The target is the sporulation protein YqfC from Candidatus Epulonipiscium sp., possibly just one domain of it. The site centres on the strand from lysine 52 to tyrosine 57 together with neighbouring strands and loops, a surface that mixes hydrophobic and charged side chains.

Wait—

Let me not number residues before the sequences.The target is the sporulation protein YqfC from Candidatus Epulonipiscium sp., possibly just one domain of it. The site spans several strands and their adjoining loops, mixing hydrophobic and charged side chains.

Target sequence: MRRKKRVVPKPETSQEVKKKMANWFEIPKEVVLDLPVLTLMGQEEIHIENYKGMIEYNEERMRVSTTCGILKIEGRGLHLKMMTTENLIITGTLLRIEYMG

Starting antibody Fv: VH: DVQLQESGPSLVKPSQTLSLTCSVTGDSDRVNAVSWIRKFPGNRLEYMGYVDQSDDTYYNPSLKSRISITRDTSKNQYYLDLNSVTTEDTATYYCANLELEYWGQGTLVTVSA VL: DIVLTQSPATLSVTPGNSVSLSCRASQSIIILLHWYQQKSHESPRLLIKFASESVSGIPSRFSGSGSGTDFTLSINSVETEDFGMYFCQQGLDTPYTFGGGTKLEIK

Predicted complex (target, then binder):
């Protein structure tokens, strides 16, 4: 019995995805490359790429500045699992995620 | 290139309202919110608050109900009002973007009878 | 409020020598510590962001290090235009706060 093997493509980086989006939507690459990228893993982890800074930091609420405006994350037991100059990972119980405005 | 410029009176009498304007020019799309900061004699810096593109505000609790930060979207201008000033409000006032990366030149406001 | 304590208050140096300026936070601010220079009659100028990230247009002799509560600004081979005030600023939580400053002056 011969099974046909599925080709699983490698995951693209967020920069590669942003470049594709710029081409598809006729948006300048520089604008797209500055956009924040949010990745939710269930209700317990959010990864934020390309943020500009932190505004509010506590266990119930975090506010993050981005090129798209201030991002508000509400929940319980929120804490930073990781922070670099470009990336945040926030964990806890995530209840609300919204851009202000 | 983003440019911020403060304007307003340099002398204010006690009990009056200090009112300043911040004009944002150049690549203004890179400024999503404007912050106000002041520097007292003796080199102490105090963050006063911000207003964002949705008119949401933050005010430093140290200023309580004396402060108001507003904007005019049609003019790309941002305003600081500080009520009931005393001589202790004498400082150089700056506007900046939210991340404090781009600063105006500052304007000295003296509160004196 | 998060308190930032800068030391020393004044630092006298001969041009050409290297110096380090200290900033200590009252609680962890992770890497959200920014450094500014302010010369007389000028506005603050951002030198280093996120504790160690270089800023475009800033001479490479300026560098930052640290995380958590203890942070250092280093100036390798101080030049005469470097004299003035240096402030650290925490960007973790509003109200943003500043250190009391370090005055860098010629010896």
């Amino acid at each position: 019995m011969r099974r046909k093997k599925r080709v699983v493509p490698k995951p693209e980086t967020s920069q590669e995805v942003k470049k594709k989006m710029a081409n598809w939507f006729e948006i300048p690459k520089e604008v797209v490359l500055d956009l924040p990228v949010l990745t939710l893993m269930g209700q317990e982890e959010i990864h934020i790429e390309n943020y500009k800074g932190m505004i509010e930091y506590n266990e119930e609420r975090m506010r993050v500045s981005t090129t798209c405006g201030i991002l508000k994350i509400e929940g319980r037991g929120l804490h930073l699992k990781m922070m670099t100059t470009e990336n945040l990972i926030i964990t806890g119980t995530l209840l609300r995620i919204e851009y202000m405005g | 290139d983003v440019q911020l410029q403060e304007s307003g009176p340099s002398l204010v009498k006690p009990s009056q309202t200090l009112s300043l304007t911040c004009s944002v020019t150049g690549d203004s799309d890179r400024v999503n919110a404007v912050s106000w900061i002041r520097k007292f004699p003796g080199n102490r810096l105090e963050y006063m608050g911000y207003v964002d593109q949705s008119d949401d505000t933050y005010y430093n609790p140290s200023l309580k109900s004396r402060i108001s930060i507003t904007r005019d979207t049609s003019k790309n201008q941002y305003y600081l009002d500080l009520n009931s000033v005393t001589t202790e409000d004498t400082a150089t006032y700056y506007c900046a973007n939210l991340e404090l990366e781009y600063w105006g030149q500052g304007t000295l406001v003296t509160v004196s009878a | 409020d998060i308190v930032l304590t800068q030391s020393p208050a004044t630092l006298s140096v001969t041009p050409g020598n290297s110096v380090s300026l200290s900033c200590r936070a009252s609680q962890s601010i992770i890497i959200l510590l920014h450094w500014y220079q302010q010369k007389s009659h000028e506005s603050p100028r951002l030198l280093i962001k996120f504790a160690s990230e270089s800023v475009s247009g800033i001479p490479s002799r300026f560098s930052g290090s640290g995380s958590g509560t203890d942070f250092t600004l280093s100036i390798n081979s101080v030049e005469t235009e470097d004299f003035g005030m240096y402030f650290c600023q925490q960007g973790l939580d509003t109200p943003y706060t500043f250190g009391g400053g370090t005055k860098l002056e010629i010896k």

All structures and binding changes here are computed, and none has been checked by experiment. Numbering runs sequentially along each chain rather than following an antibody scheme. Binder residues are marked heavy or light, and unmarked residues belong to the target. Each variant is built on the running best and compared with it.

Heavy S54G/light L32W is predicted to bind far worse than the starting design. Heavy S54 in CDR-H2 hydrogen-bonds to the M100 backbone, and light L32 in CDR-L1 rests against M54 and M83. The variant has no reliable modelled placement. Losing the hydroxyl or crowding the methionines could be responsible, but the two edits cannot be separated.

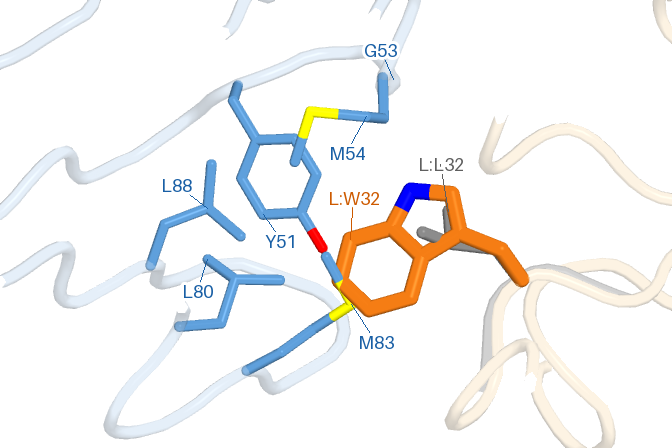
Light L32W near M54, L80 and M83, overlaid on the earlier pose, with the old side chain gray, the new one orange and target residues blue. These views use one predicted model apiece and draw its polar contacts as dashes; the text counts only contacts that most of the models share.

Light I31L is predicted to impair binding severely. The isoleucine lies against M83 and T84, whereas with leucine the model finds no dependable binding mode. Since the two are isomers, shape probably matters here, particularly the branch at the beta carbon.

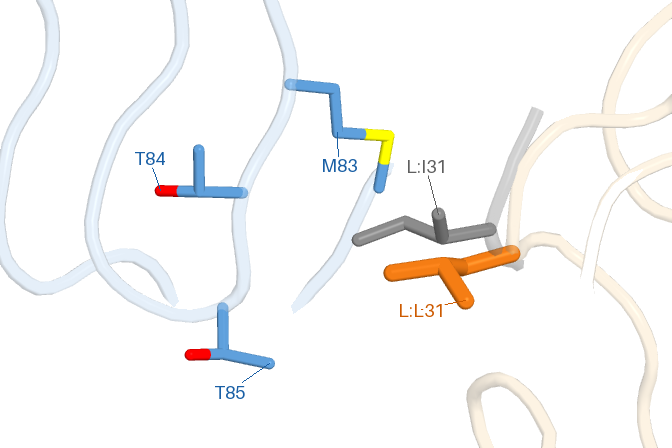
Light I31L beside M83, T84 and T85.

Light D93N/T94I, in CDR-L3, is predicted to improve binding. Light N93 keeps the hydrogen bond to the Y57 backbone and adds packing against that residue. Light I94 gives up threonine's side-chain hydrogen bond but retains both main-chain pairing and packing with I55. Elsewhere, heavy S54 gains contact with G101 and heavy Y50 loses I55. Removing a negative charge near E56 may help, as may a more hydrophobic neighbour for I55. Both edits carry forward.

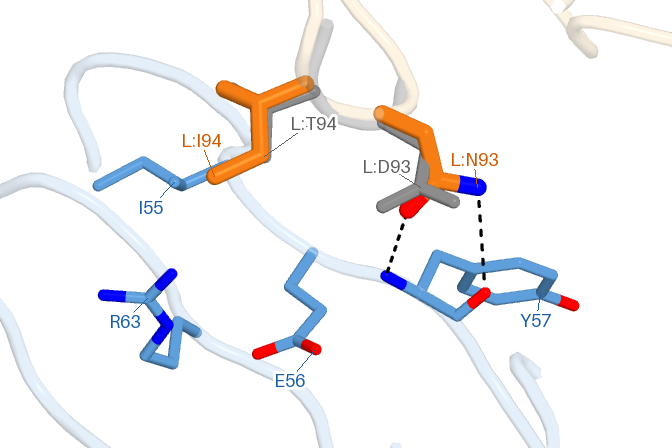
Light D93N/T94I with I55, E56, Y57 and R63.

With heavy N32T, in CDR-H1, predicted binding is essentially unchanged. Asparagine hydrogen-bonds to the T67 backbone, while threonine only grazes T66, T67 and G69. That bond seems to contribute little, and the edit is not kept.

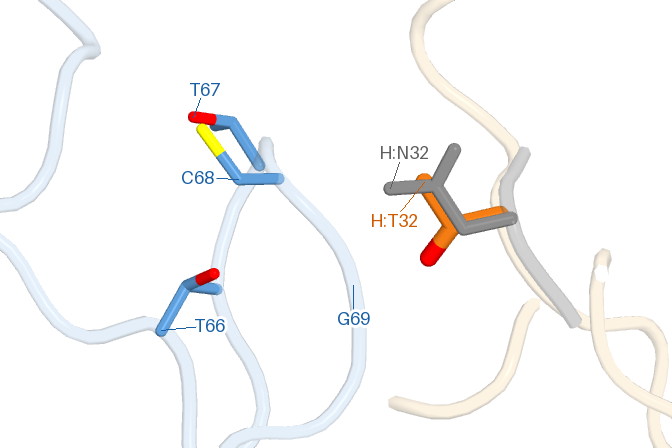
Heavy N32T beside T66, T67 and G69.

Light I31W/G91W is predicted to diminish binding sharply. Light I31 sits against M83 and T84, and light G91 only brushes M54. No trustworthy complex emerges with the tryptophans. Either large ring might overfill its space, and light position 31 has already proved sensitive to a much subtler change.

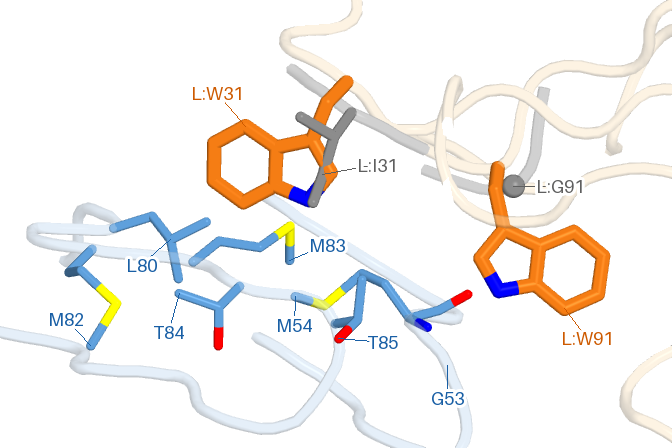
Light I31W/G91W overlaid on the earlier pose, near M54, M83 and T84.

Light I94W is predicted to bind much worse. The isoleucine contacts I55 through both backbone and side chain, and the tryptophan variant cannot be placed with confidence. A bulky indole plausibly keeps the two backbones from getting close enough to pair.

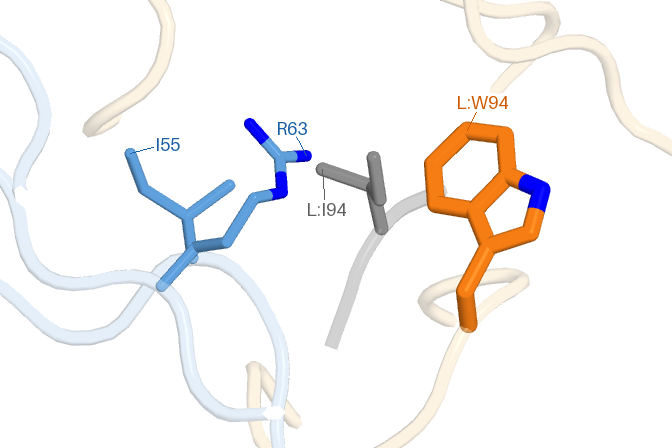
Light I94W next to I55 and R63.

Light I30F is predicted to boost binding. In the running best, isoleucine contacts M83, while phenylalanine lies against Y57 and L80 instead. The ring's longer reach and flat face probably suit this aromatic and aliphatic patch. Although heavy S54 loses its G101 contact, the variant becomes the running best.

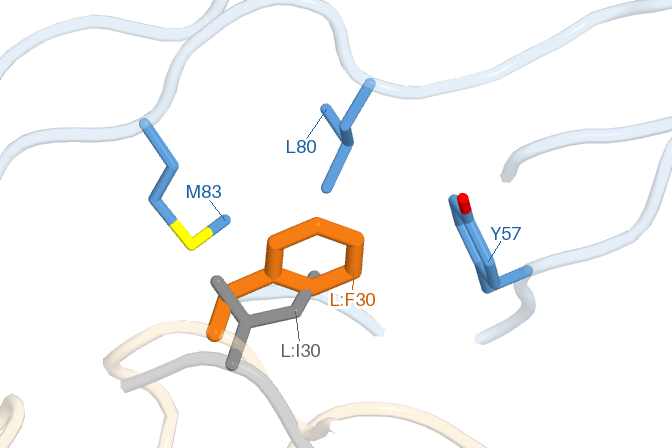
Light I30F among Y57, L80 and M83.

Heavy D52Y/light L32A is predicted to bind better. Aspartate in CDR-H2 touches only I70, whereas tyrosine covers G69, I70 and M100, a sensible match for a mostly nonpolar surface. Light A32 keeps M83 but lets go of M54. Around them, heavy D56 forms a salt bridge with R63, heavy Y50 trades its hydrogen bond to R63 for packing against I55, and light F30 reaches M83. Neither edit can be credited alone, and both carry forward.

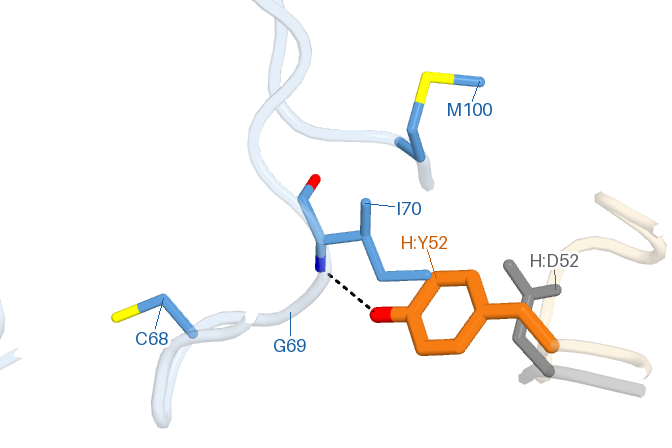
Heavy D52Y with G69, I70 and M100.

Heavy S54Y/light Y96F leaves predicted binding about level. Heavy S54 has no persistent contact by now, and tyrosine there reaches G101. Light F96 lacks the hydroxyl that bonded to the M54 backbone and leans on I55 instead. The new packing may offset the lost bond, or neither may matter much. The running best stands.

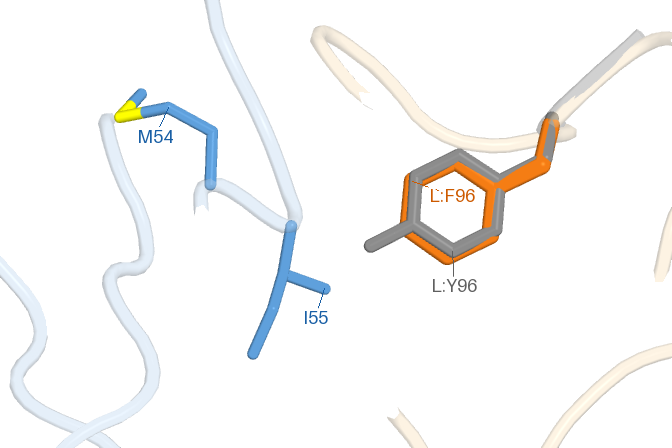
Light Y96F beside M54 and I55.

Heavy L98I/E99V, in CDR-H3, is predicted to impair binding greatly. Heavy L98 nestles against I55 and I70, while heavy E99 lies along K52, forms a salt bridge with it and hydrogen-bonds to S65. The variant yields no credible pose. Valine can make neither polar interaction, although the reshaped neighbour could also be to blame.

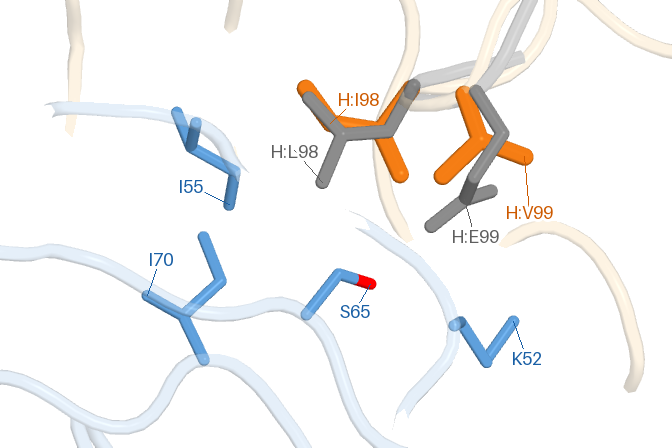
Heavy L98I/E99V overlaid on the earlier pose, with K52, I55, S65 and I70.

Light I31G is predicted to bind far worse. The isoleucine now spans M83, T84 and T85, and without it the modelled placement becomes unreliable. Glycine removes that packing and may loosen the loop. Together with the leucine and tryptophan results, this suggests a close fit around isoleucine.

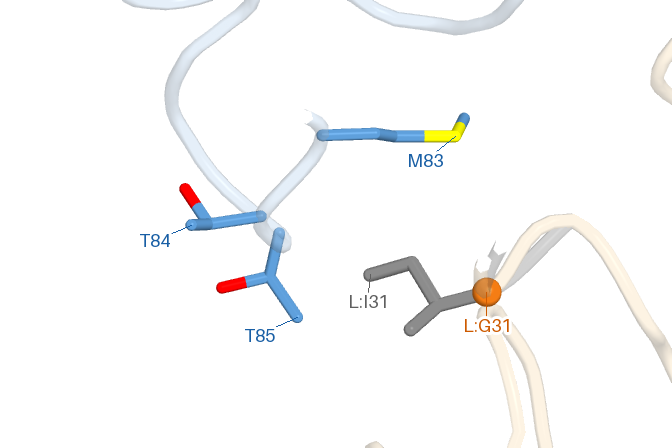
Light I31G overlaid on the earlier pose, facing M83, T84 and T85.

Heavy L98M/light N93L is predicted to diminish binding drastically. Heavy L98 contacts I55 and I70, and light N93 lies against E56 and Y57 while bonding to the Y57 backbone. No convincing arrangement is found for the variant. Leucine cannot supply that hydrogen bond, and flexible methionine may fit the two isoleucines poorly, so either edit could explain the loss.

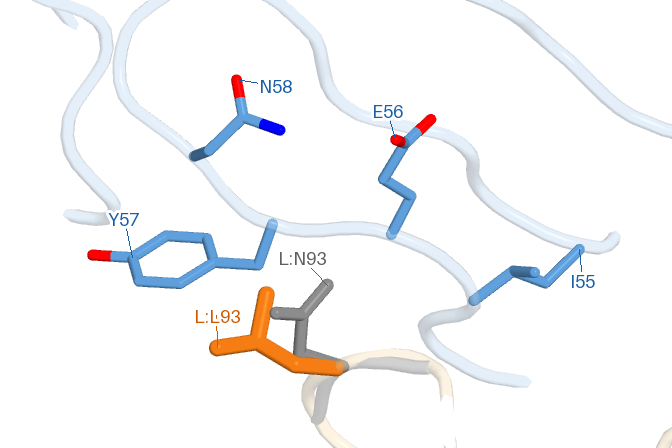
Light N93L overlaid on the earlier pose, near E56 and Y57.

Heavy Y52H/light F30Y is predicted to bind about as well as the running best. The smaller histidine keeps I70 but loses G69 and M100. Light Y30 still rests against L80 and M83 and adds hydrogen bonds to Y57 and the L80 backbone. Heavy S54 and heavy D56 pick up M100 and I70 respectively, while heavy L98 loses I70 and light L92 loses M54. Gains and losses may cancel, and neither edit is kept.

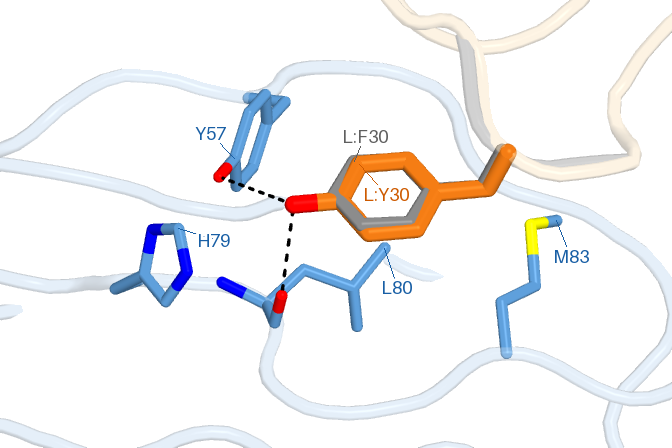
Light F30Y with Y57, L80 and M83.

Light A32F makes no appreciable difference to predicted binding. Alanine touches only M83, whereas phenylalanine also reaches Y51, M54 and L80. However, light I31 loses T85, light F50 loses M83 and light L92 loses M54. The ring seems to fit at its neighbours' expense, and alanine stays. Its tolerance here also cautions against blaming bulk alone for the earlier variant containing light L32W.

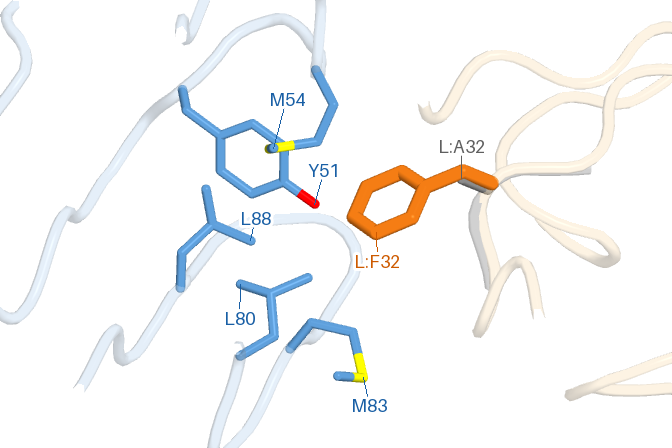
Light A32F among Y51, M54, L80 and M83.

For light L92F, predicted binding again holds steady. Leucine contacts M54 and Y57, while phenylalanine contacts Y57 and L80, and light F30 loses Y57. The two rings may be competing for one patch, so the running best keeps leucine.

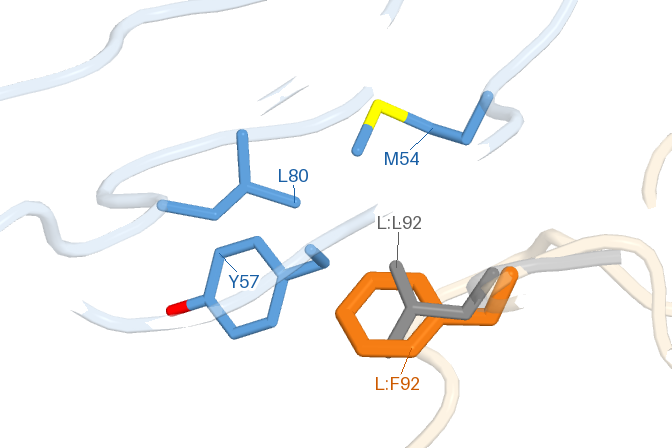
Light L92F beside M54, Y57 and L80.

Heavy E99V/light A32V is predicted to bind much worse. Heavy V99 loses the interactions with K52 and S65 and only skims I55, while light V32 has no lasting contact where alanine touched M83. The binder shifts, taking heavy Y50 off I55 and I70 and light F30 off M83. Both variants containing heavy E99V fare badly, which points to the glutamate's importance, though neither tests it alone.

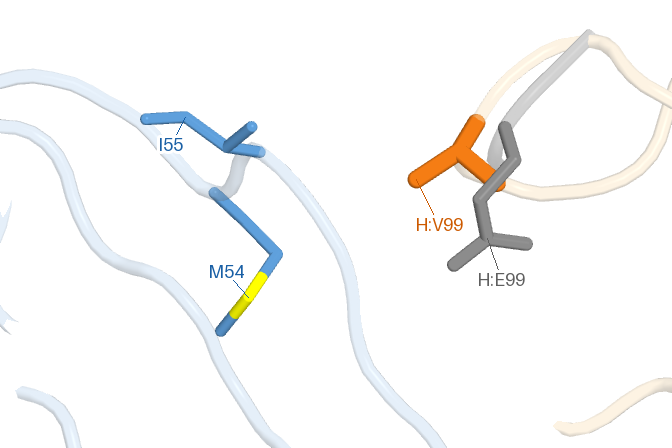
Heavy E99V near M54 and I55, with the old binder overlaid on the new pose.

Heavy N32Y/light I94V is predicted to leave binding much the same. Heavy N32 now only grazes G69, whereas tyrosine rests against it and hydrogen-bonds to the T66 backbone. Light V94 preserves main-chain pairing and packing with I55 but loses isoleucine's contact with E56. A small beta-branched residue appears sufficient there, and the edits are not kept.

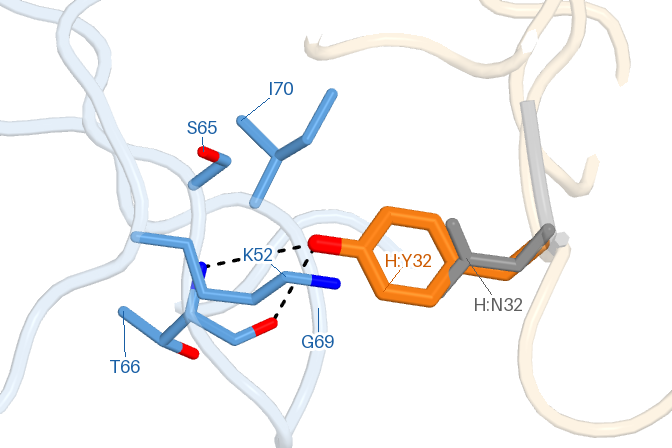
Heavy N32Y near T66 and G69.

The best design overall carries heavy D52Y and light I30F/L32A/D93N/T94I. It is predicted to bind far better than the starting design, with a confidently modelled interface.

Final sequence: VH: DVQLQESGPSLVKPSQTLSLTCSVTGDSDRVNAVSWIRKFPGNRLEYMGYVYQSDDTYYNPSLKSRISITRDTSKNQYYLDLNSVTTEDTATYYCANLELEYWGQGTLVTVSA VL: DIVLTQSPATLSVTPGNSVSLSCRASQSIFIALHWYQQKSHESPRLLIKFASESVSGIPSRFSGSGSGTDFTLSINSVETEDFGMYFCQQGLNIPYTFGGGTKLEIK

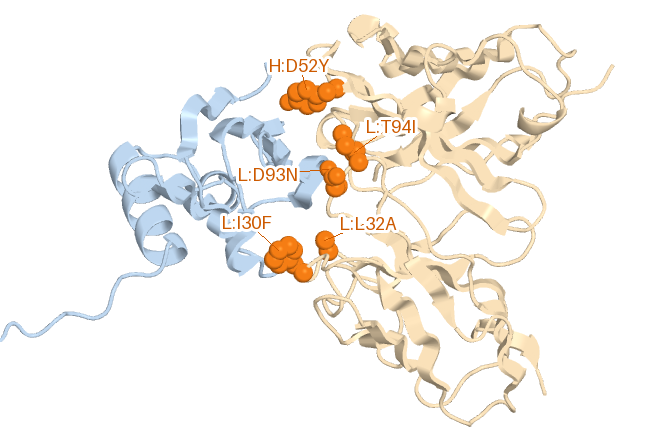
The whole final complex, with the target pale blue, the binder pale orange and side chains that differ from the start as orange spheres.

The predictions favor a binder that holds the target's M54 to Y57 strand through backbone hydrogen bonds, with hydrophobic packing on either side. Along that strand, they favor a compact beta-branched residue at light 94 and a hydrogen-bonding side chain such as asparagine at light 93. The surface running from Y57 and L80 to T85 suits an aromatic ring at light 30 and specifically isoleucine at light 31, while light 32 accepts alanine or phenylalanine.

On the heavy side, the favored arrangement has heavy Y50 and heavy L98 against I55 and I70, a ring at heavy 52 over I70, and acidic heavy E99 and heavy D56 facing K52 and R63. Most of that evidence comes from paired edits or contacts alone. The predictions argue against replacing light I31, putting tryptophan at light 94, or disturbing heavy L98 and heavy E99. Extra aromatic bulk at heavy 32, heavy 54 or light 92 brings no predicted gain in the variants tried.